# Side-chain replacements in a minibinder against a Panacea domain protein

The target is the antitoxin SocA-like Panacea domain-containing protein of *Corynebacterium lowii*, possibly a single domain of it.

Target sequence: MDRRVSAVDVAAYIEGMVSLDEGGAMKIQKLTYYAQAWSLAWRGIPLFDDEVQAWRDGPVVPNLYRENKYKRVNGKLAAASRDLSDVQKAVVEAVVDFYGDFSAQELSDRTHKEEPWQRARRGLKQEERGREVITVKEMRNFYMKQALMEERRSVPSAPSETLSSADVAKVEEVGRQQAKKWAATLEWLKDK

Starting minibinder, 63 residues: MTLDDLLKNPFKNMEKSKAYRILHAKFKKAKEEGNEDKMDAIVDEISEILIATVQETFEIFYK

Structure prediction before any mutation:
């Protein structure tokens, strides 16, 4: 049941959804980054295992950079080998629905204002090159925190599906079991 | 309905749990107090519940 794909697989799906012009390589990188980040925020699990690094112009997946720059065949990302599942497509589509009309520069500027990139760049001057890793935990926690803030249309809307009555009951049962497992933690938090 | 459909947005499905609702209310209070450390601790806890919820949803549907 491992549905993990590569960042190149995600990027190939995104290319079919957006108009790319000048700066398309940077735009694909930022959209691929946001797809990973929001998968972590909404589902707790990544779309891909490829590393994300904090480069000067924002987050970059170095494996995607290399494939995009050096290994296209007939204009295609030749290393894209796996179809996304319906769940993975839904995540990417929700991200593209929100971010897809921003320019590459606007996306870069957004990432510069966000903690995952800033923390990985700590100690570097603005123009310095760096390759520090943006961790899965940093992405998950920051974007989940933004979703929890509730204050505006500044974040993408998570995909949703209509559940049958039977499936709602099963989801609610999972929620009750989680409450039991976390009861001691919840009690500790009540006093803080 | 498939397991994949339920996993598309476990976060929204988790919103129905008492555990999540308690933690979300505590998050909003910590935000009003400007208590960043408490906000970050609560986010850590919500993320642990989310990951466990996805894993248990998988187990329920494949038993």
């Amino acid at each position: 049941m491992d549905r993990r794909v590569s960042a190149v697989d995600v990027a190939a799906y995104i290319e079919g959804m957006v108009s790319l012009d000048e700066g398309g390589a940077m735009k694909i990188q930022k959209l691929t980054y946001y797809a990973q980040a929001w998968s972590l925020a909404w589902r707790g699990i990544p779309l891909f295992d490829d590393e994300v690094q904090a480069w000067r112009d924002g987050p970059v997946v170095p494996n995607l950079y290399r494939e995009n720059k050096y290994k296209r065949v007939n204009g295609k990302l030749a290393a894209a080998s796996r179809d996304l599942s319906d769940v993975q497509k839904a995540v990417v589509e929700a991200v593209v629905d929100f971010y897809g009309d921003f320019s590459a520069q606007e996306l870069s500027d957004r990432t510069h204002k966000e903690e995952p990139w800033q923390r990985a760049r700590r100690g570097l001057k603005q123009e310095e090159r760096g390759r520090e890793v943006i961790t899965v935990k940093e992405m998950r926690n920051f974007y989940m925190k933004q979703a929890l803030m509730e204050e505006r249309r500044s974040v993408p809307s998570a995909p949703s599906e209509t559940l049958s009555s039977a499936d709602v009951a099963k989801v609610e049962e999972v929620g009750r079991q989680q409450a039991k497992k976390w009861a001691a933690t919840l009690e500790w938090l009540k006093d803080k | 309905m498939t397991l994949d459909d339920l996993l598309k947005n476990p976060f929204k499905n988790m919103e129905k749990s008492k555990a999540y609702r308690i933690l979300h209310a505590k998050f909003k209070k910590a935000k009003e107090e400007g208590n960043e450390d408490k906000m970050d601790a609560i986010v850590d806890e919500i993320s642990e519940i989310l990951i466990a919820t996805v894993q248990e949803t998988f187990e329920i549907f494949y038993k």

The starting binder meets a largely helical site with three helices. Helix 1 lies against target W42, R43, V87 and the loop around E161. Helix 2 reaches target L148 to E150 and L186 to K190, while helix 3 runs past target G44, R140 to K145 and V174 to W182. All structures and changes in binding are computed, and none is confirmed by experiment.

## D4K

In the starting design, which serves as the first lead, D4 of helix 1 rests against target V87. The binder is altered by D4K, and its predicted grip is thereby loosened. K4 only grazes V87, and the binder loses both the N9 packing against target P159 and the K28 salt bridge to target E150. Reversing the charge may unsettle helix 1 on a surface that includes the positive target R43.

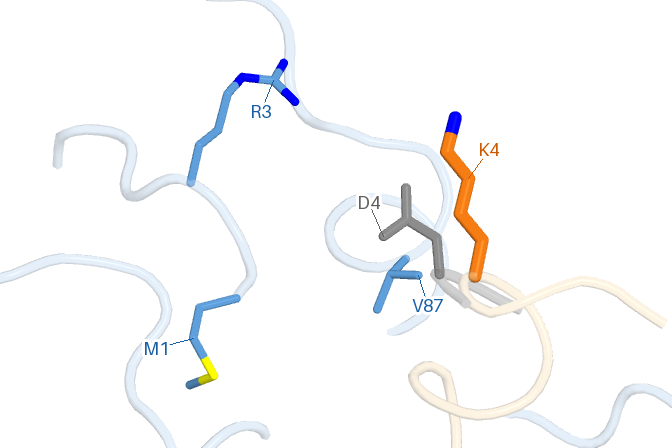
D4K beside target M1, R3 and V87, with the old side chain gray, the new one orange and target residues blue. The close-ups each come from a single predicted structure, whose polar contacts are dashed; the description keeps to bonds found in a majority of the models.

## L3I

Binder L3, in helix 1, has no stable partner on the target. The computed effect of L3I, judged against the current lead, is a reduction in binding. I3 brushes target P159 and E161, the binder moves, and its L7 loses a backbone hydrogen bond to target R43. Isoleucine branches close to the backbone and may suit this helix less well.

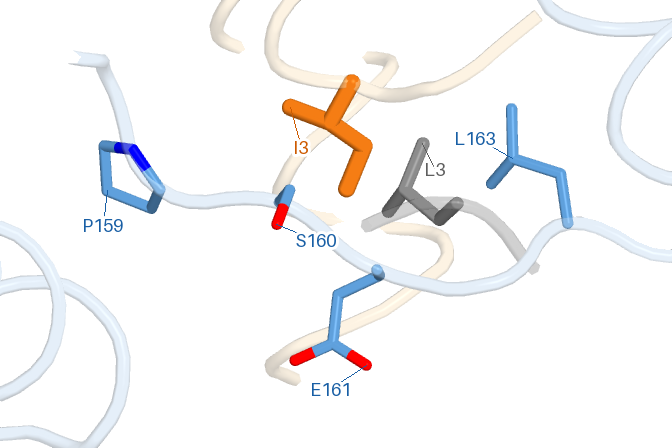
L3I near target P159, S160, E161 and L163, with the old binder overlaid on the new pose.

## L50Q+I60K

In helix 3, L50 lies against target W42, R43 and G44, and I60 against target V174. The prediction for L50Q+I60K is impaired binding. No reliable placement emerges, so the new contacts are unknown. Both replacements put polar groups where hydrocarbon meets the target, and this candidate cannot separate their effects.

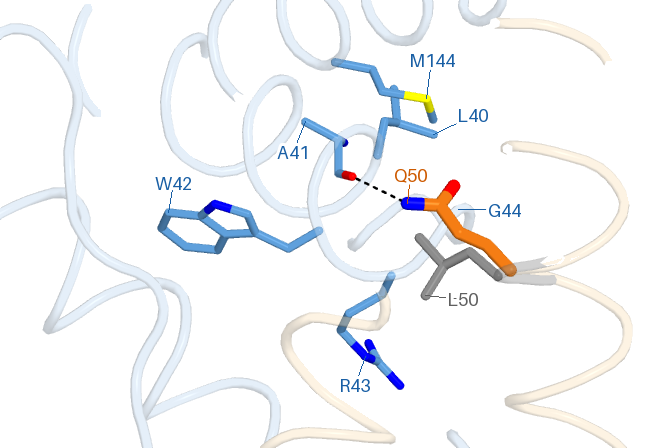
L50Q with target L40 to G44 and M144.

## E45L+T53N

Also in helix 3, E45 touches target W182 and T185, while T53 touches target V174. The likeliest reading of E45L+T53N is a loss in predicted affinity. The bound arrangement is uncertain. Leucine might seem suited to a tryptophan neighbour, whereas asparagine lacks the methyl group that threonine can offer a valine, but neither replacement is tested alone.

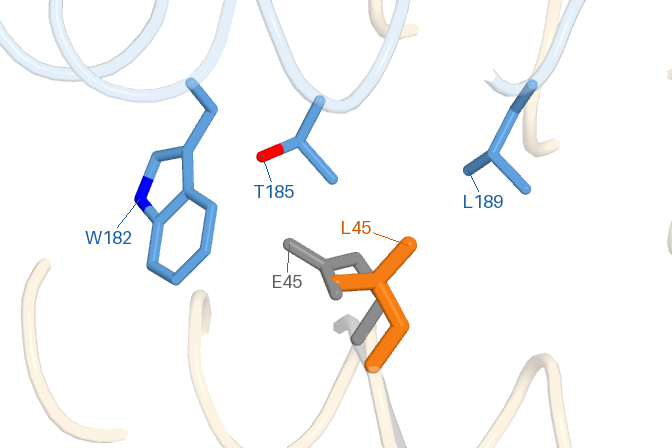
E45L with target W182, T185 and L189.

## K12R+F27M

K12 in helix 1 makes no lasting contact, whereas F27 in helix 2 sits against target K145, L148 and M149. For the K12R+F27M candidate, the interface is predicted to bind worse. R12 remains free, M27 keeps only M149, and the binder settles differently. The flexible methionine probably covers this patch less fully than the ring, although K12R may contribute.

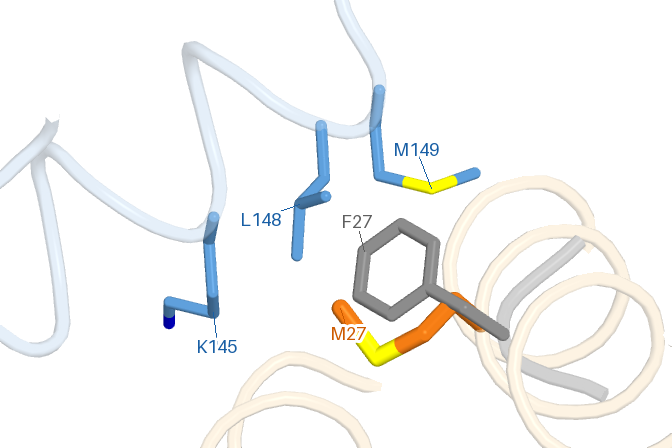
F27M with target K145, L148 and M149.

## F11Y+F27S

F11 in helix 1 contacts target W42 and L148, and binder F27 covers target K145, L148 and M149. The F11Y+F27S candidate is expected to bind much more weakly than the current lead. It cannot be placed with confidence. Serine removes a broad nonpolar surface and tyrosine adds a hydroxyl that may be costly to bury, so either could be responsible.

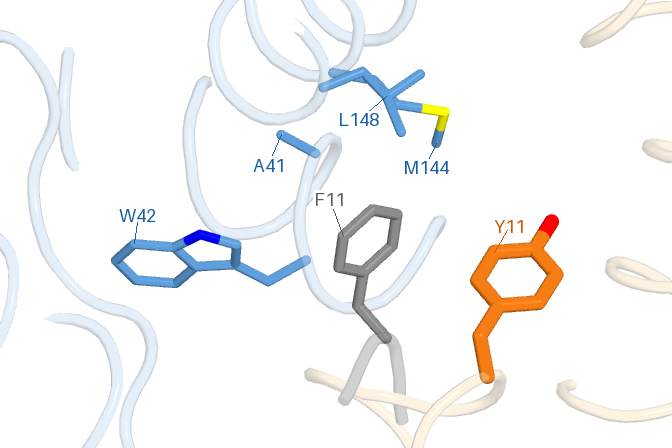
F11Y, overlaid on the earlier pose, with target A41, W42, M144 and L148.

## L50Q

Binder L50, which meets target W42, R43 and G44, is now replaced alone. With the binder altered by L50Q, its modelled grip is loosened. Again no dependable structure results, so this replacement is harmful even without I60K. An amide here probably gives up water without finding hydrogen bonds in return.

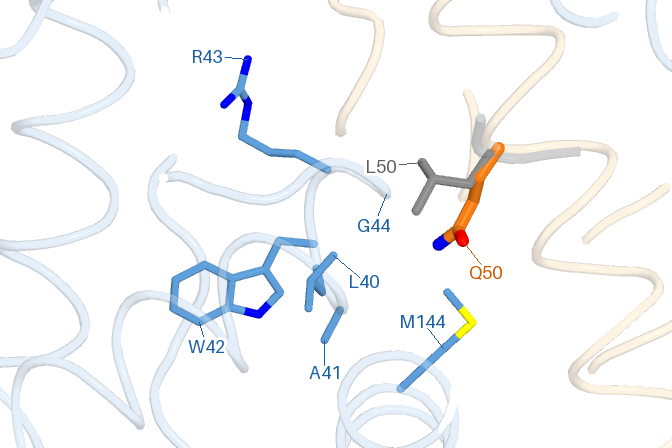
L50Q, overlaid on the earlier pose, with target L40 to G44 and M144.

## F27W+E56D

Binder F27 occupies the patch around target L148. E56, in helix 3, touches target V174, hydrogen-bonds to target Q178 and pairs with target K181. The effect of F27W+E56D, relative to the current lead, is a large reduction in predicted binding. No trustworthy contacts are available to explain it. Tryptophan may be too bulky for the patch, or aspartate too short to reach the partners of glutamate.

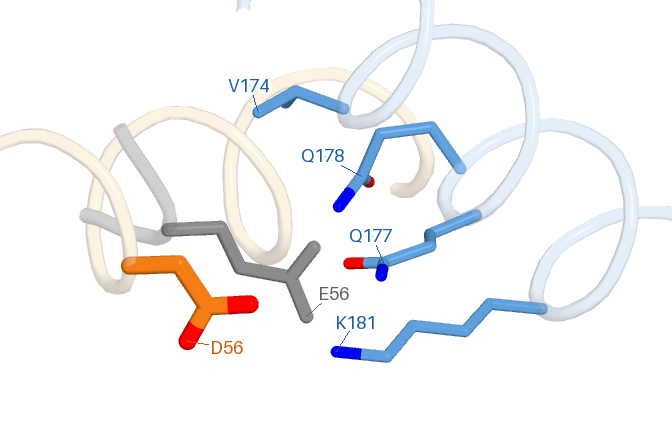
E56D, overlaid on the earlier pose, with target V174, Q177, Q178 and K181.

## D4Y+V54E

Binder D4 rests on target V87, and V54 in helix 3 only skims target R43. The calculation for D4Y+V54E indicates essentially unaltered binding. The binder repositions, leaving Y4 without a regular partner while E54 forms a salt bridge to R43. That gain may be offset as binder M1 and L6 leave target L163. Neither replacement is retained.

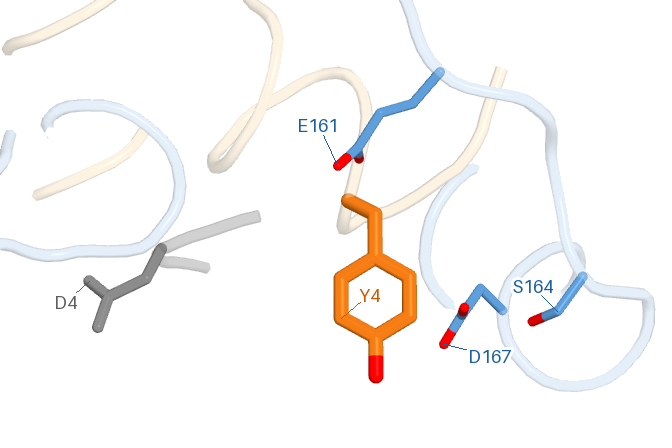
D4Y near target E161, S164 and D167, with the old binder overlaid on the new pose.

## N9D

N9 in helix 1 lies against target P159 and hydrogen-bonds to its backbone. On the computed evidence, N9D probably makes no real difference to affinity. Aspartate lacks the amide donor and only grazes target A158 and P159, suggesting that this hydrogen bond is worth little. The current lead stands.

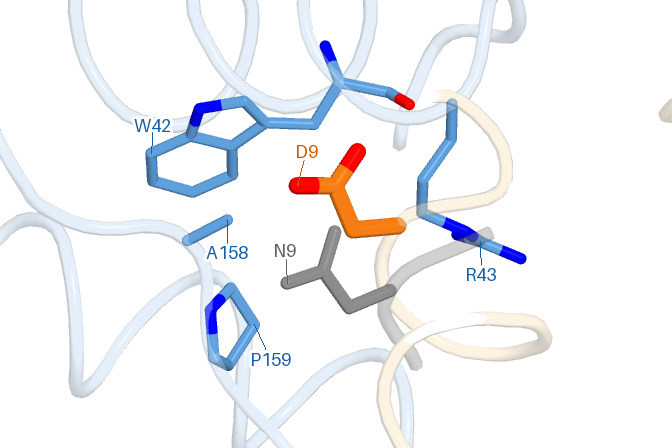
N9D with target W42, R43, A158 and P159.

## D5S+K31G

D5 in helix 1 lightly touches target E161, while K31 in helix 2 contacts target M149 and hydrogen-bonds to its backbone. For D5S+K31G, the modelled interface binds about as well as before. S5 settles against E161, G31 has no partner, and the hydrogen bond from binder H24 to target E150 disappears. Relief of repulsion between two acids may balance the losses along helix 2. The pair is not carried forward.

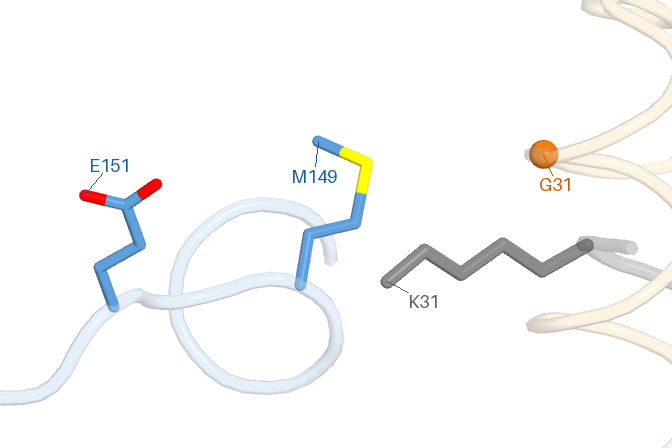
K31G with target M149 and E151.

## K8L

K8 in helix 1 touches target D86, V87 and A90 and forms a salt bridge with target E161. The K8L candidate is expected to bind more strongly than the current lead, and replaces it. L8 lies against target V87, P159, S160 and E161, and binder V54 gains target I45, although contacts with target L163 lapse. Exposed salt bridges often contribute little, so fitting a nonpolar side chain between V87 and the loop plausibly outweighs the lost charge pair.

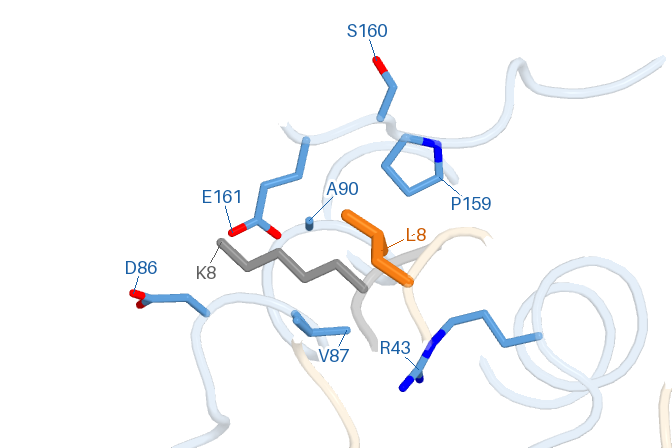
K8L with target R43, D86, V87, A90 and P159 to E161.

## F11L

In the current lead, which carries K8L, binder F11 only brushes target A41, W42 and M144. The binder is altered by F11L, and its predicted grip is greatly loosened. L11 touches the same residues lightly, along with target A147 and L148, so the local contacts do not explain the loss. Elsewhere, binder E15 approaches the like-charged target E150 and binder M39 leaves target K145. The ring may help to position the binder's helices.

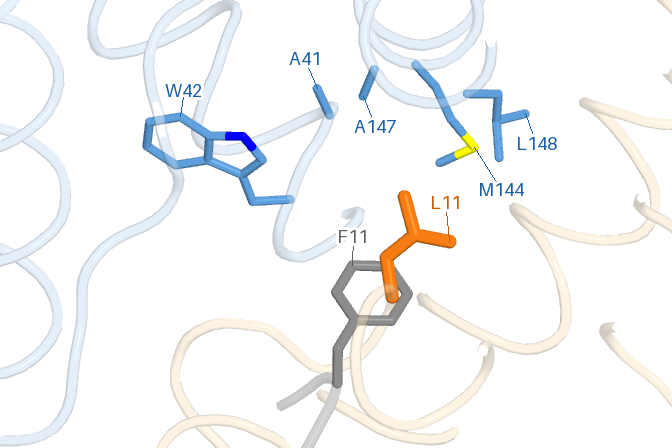
F11L with target A41, W42, M144, A147 and L148.

## E45Q+I49L

In helix 3 of the current lead, E45 has no persistent contact and I49 lies against target W182. The computed effect of E45Q+I49L on binding is an improvement, and both replacements join K8L. Q45 skims target W182, W188 and L189, while L49 reaches target Q178 as well as W182. Binder F11 also gains a backbone hydrogen bond to target W42, and binder D44 a salt bridge to target K137. Removing a charge beside nonpolar residues could help, as could the shape of leucine, but their shares are unresolved.

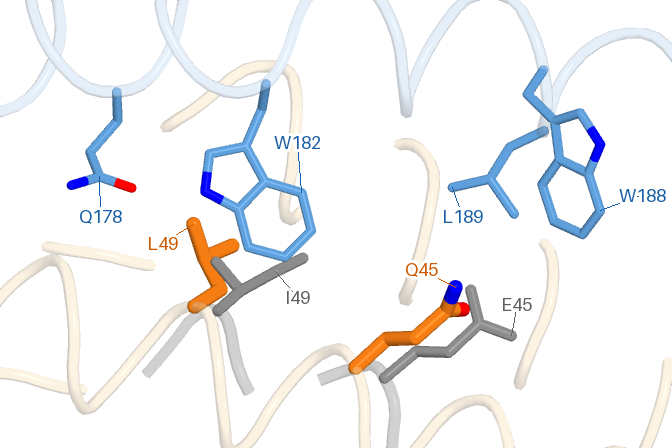
E45Q+I49L with target Q178, W182, W188 and L189.

## L23A+I46V

L23 in helix 2 contacts target L189, and I46 in helix 3 contacts target M144. The prediction for L23A+I46V is severely impaired binding. A23 scarcely reaches L189, V46 keeps M144, and the binder moves, drawing its L8 away from target S160 and E161. Shortening both nonpolar side chains may leave gaps at the interface or between the binder's helices.

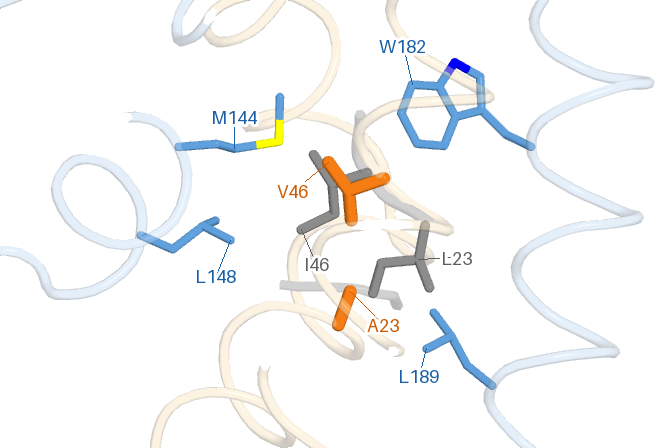
L23A+I46V with target M144, L148, W182 and L189.

## P10S+E15K

In helix 1, P10 rests against target R43, while E15 has no regular partner. The likeliest reading of P10S+E15K is a gain in predicted affinity, and this candidate becomes the current lead. The binder shifts so that S10 hydrogen-bonds to target Q178, with K15 still unengaged. Binder D4 now pairs with target R43, and binder L6 and N9 reach target V174 and V171, although binder L8 leaves target V87 and P159. Removing proline may let helix 1 reseat, but the charge reversal could also act at a distance.

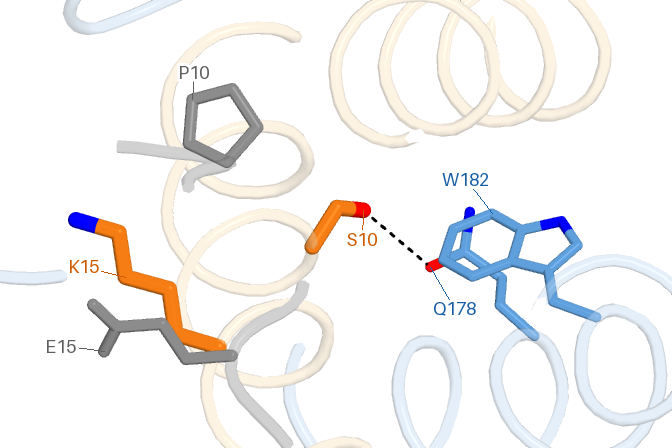
P10S+E15K with target Q178 and W182, the old binder overlaid on the new pose.

## D4F+F58W

Binder D4 now forms a salt bridge with target R43 and touches target V87, while F58 in helix 3 lies against target I45. For D4F+F58W, the interface is predicted to bind far worse. F4 contacts I45 and V87 but cannot pair with R43, and W58 finds no stable partner. The binder moves, and its S10 loses the hydrogen bond to target Q178. The lost charge pair or the bulk of either ring could underlie the decline.

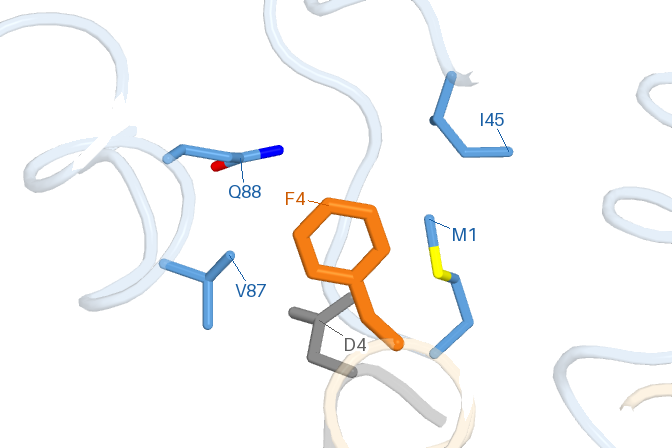
D4F near target M1, I45, V87 and Q88, with the old binder overlaid on the new pose.

## K8L+P10S+E15K+E45Q+I49L

The best design overall carries these five replacements. It is predicted to bind far better than the starting design, and its interface is modelled with confidence.

Final sequence: MTLDDLLLNSFKNMKKSKAYRILHAKFKKAKEEGNEDKMDAIVDQISELLIATVQETFEIFYK

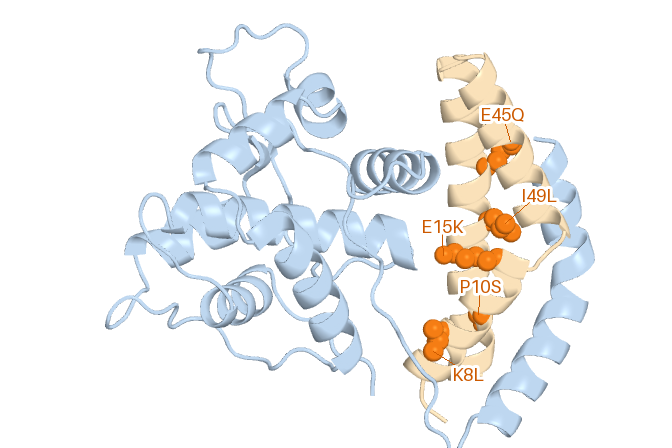
The final complex, with the target pale blue, the binder pale orange and side chains that differ from the start as orange spheres.

## What the predictions favor

The predictions favor nonpolar cover for the target helix spanning M144 to M149, supplied by binder F27, M39, V43 and I46, together with a leucine at position 50 against target R43 and G44. Complementary charges border this core: binder E36 and D40 pair with target K145, binder D44 with target K137, and binder K28 with target E150. These pairs are not tested by replacement.

In helix 1, the favored residues are leucine rather than lysine at position 8 and phenylalanine rather than leucine at 11, each supported by a single replacement. Aspartate at 4 suits target R43 in the final structure. Binder S10, which bonds to target Q178, is supported only jointly with K15. Binder Q45 and L49 are likewise favored as a pair, although neither keeps a firm contact in the final complex.

The predictions argue against glutamine at binder position 50, and against lysine at 4 or isoleucine at 3 in the starting design. They also disfavor shrinking L23 and I46 together and combining D4F with F58W. Every candidate that replaces F27 fares worse, though always alongside a second change, so phenylalanine remains the safest choice there. The hydrogen bonds from the binder's N9 and K31 side chains appear more dispensable than this nonpolar packing.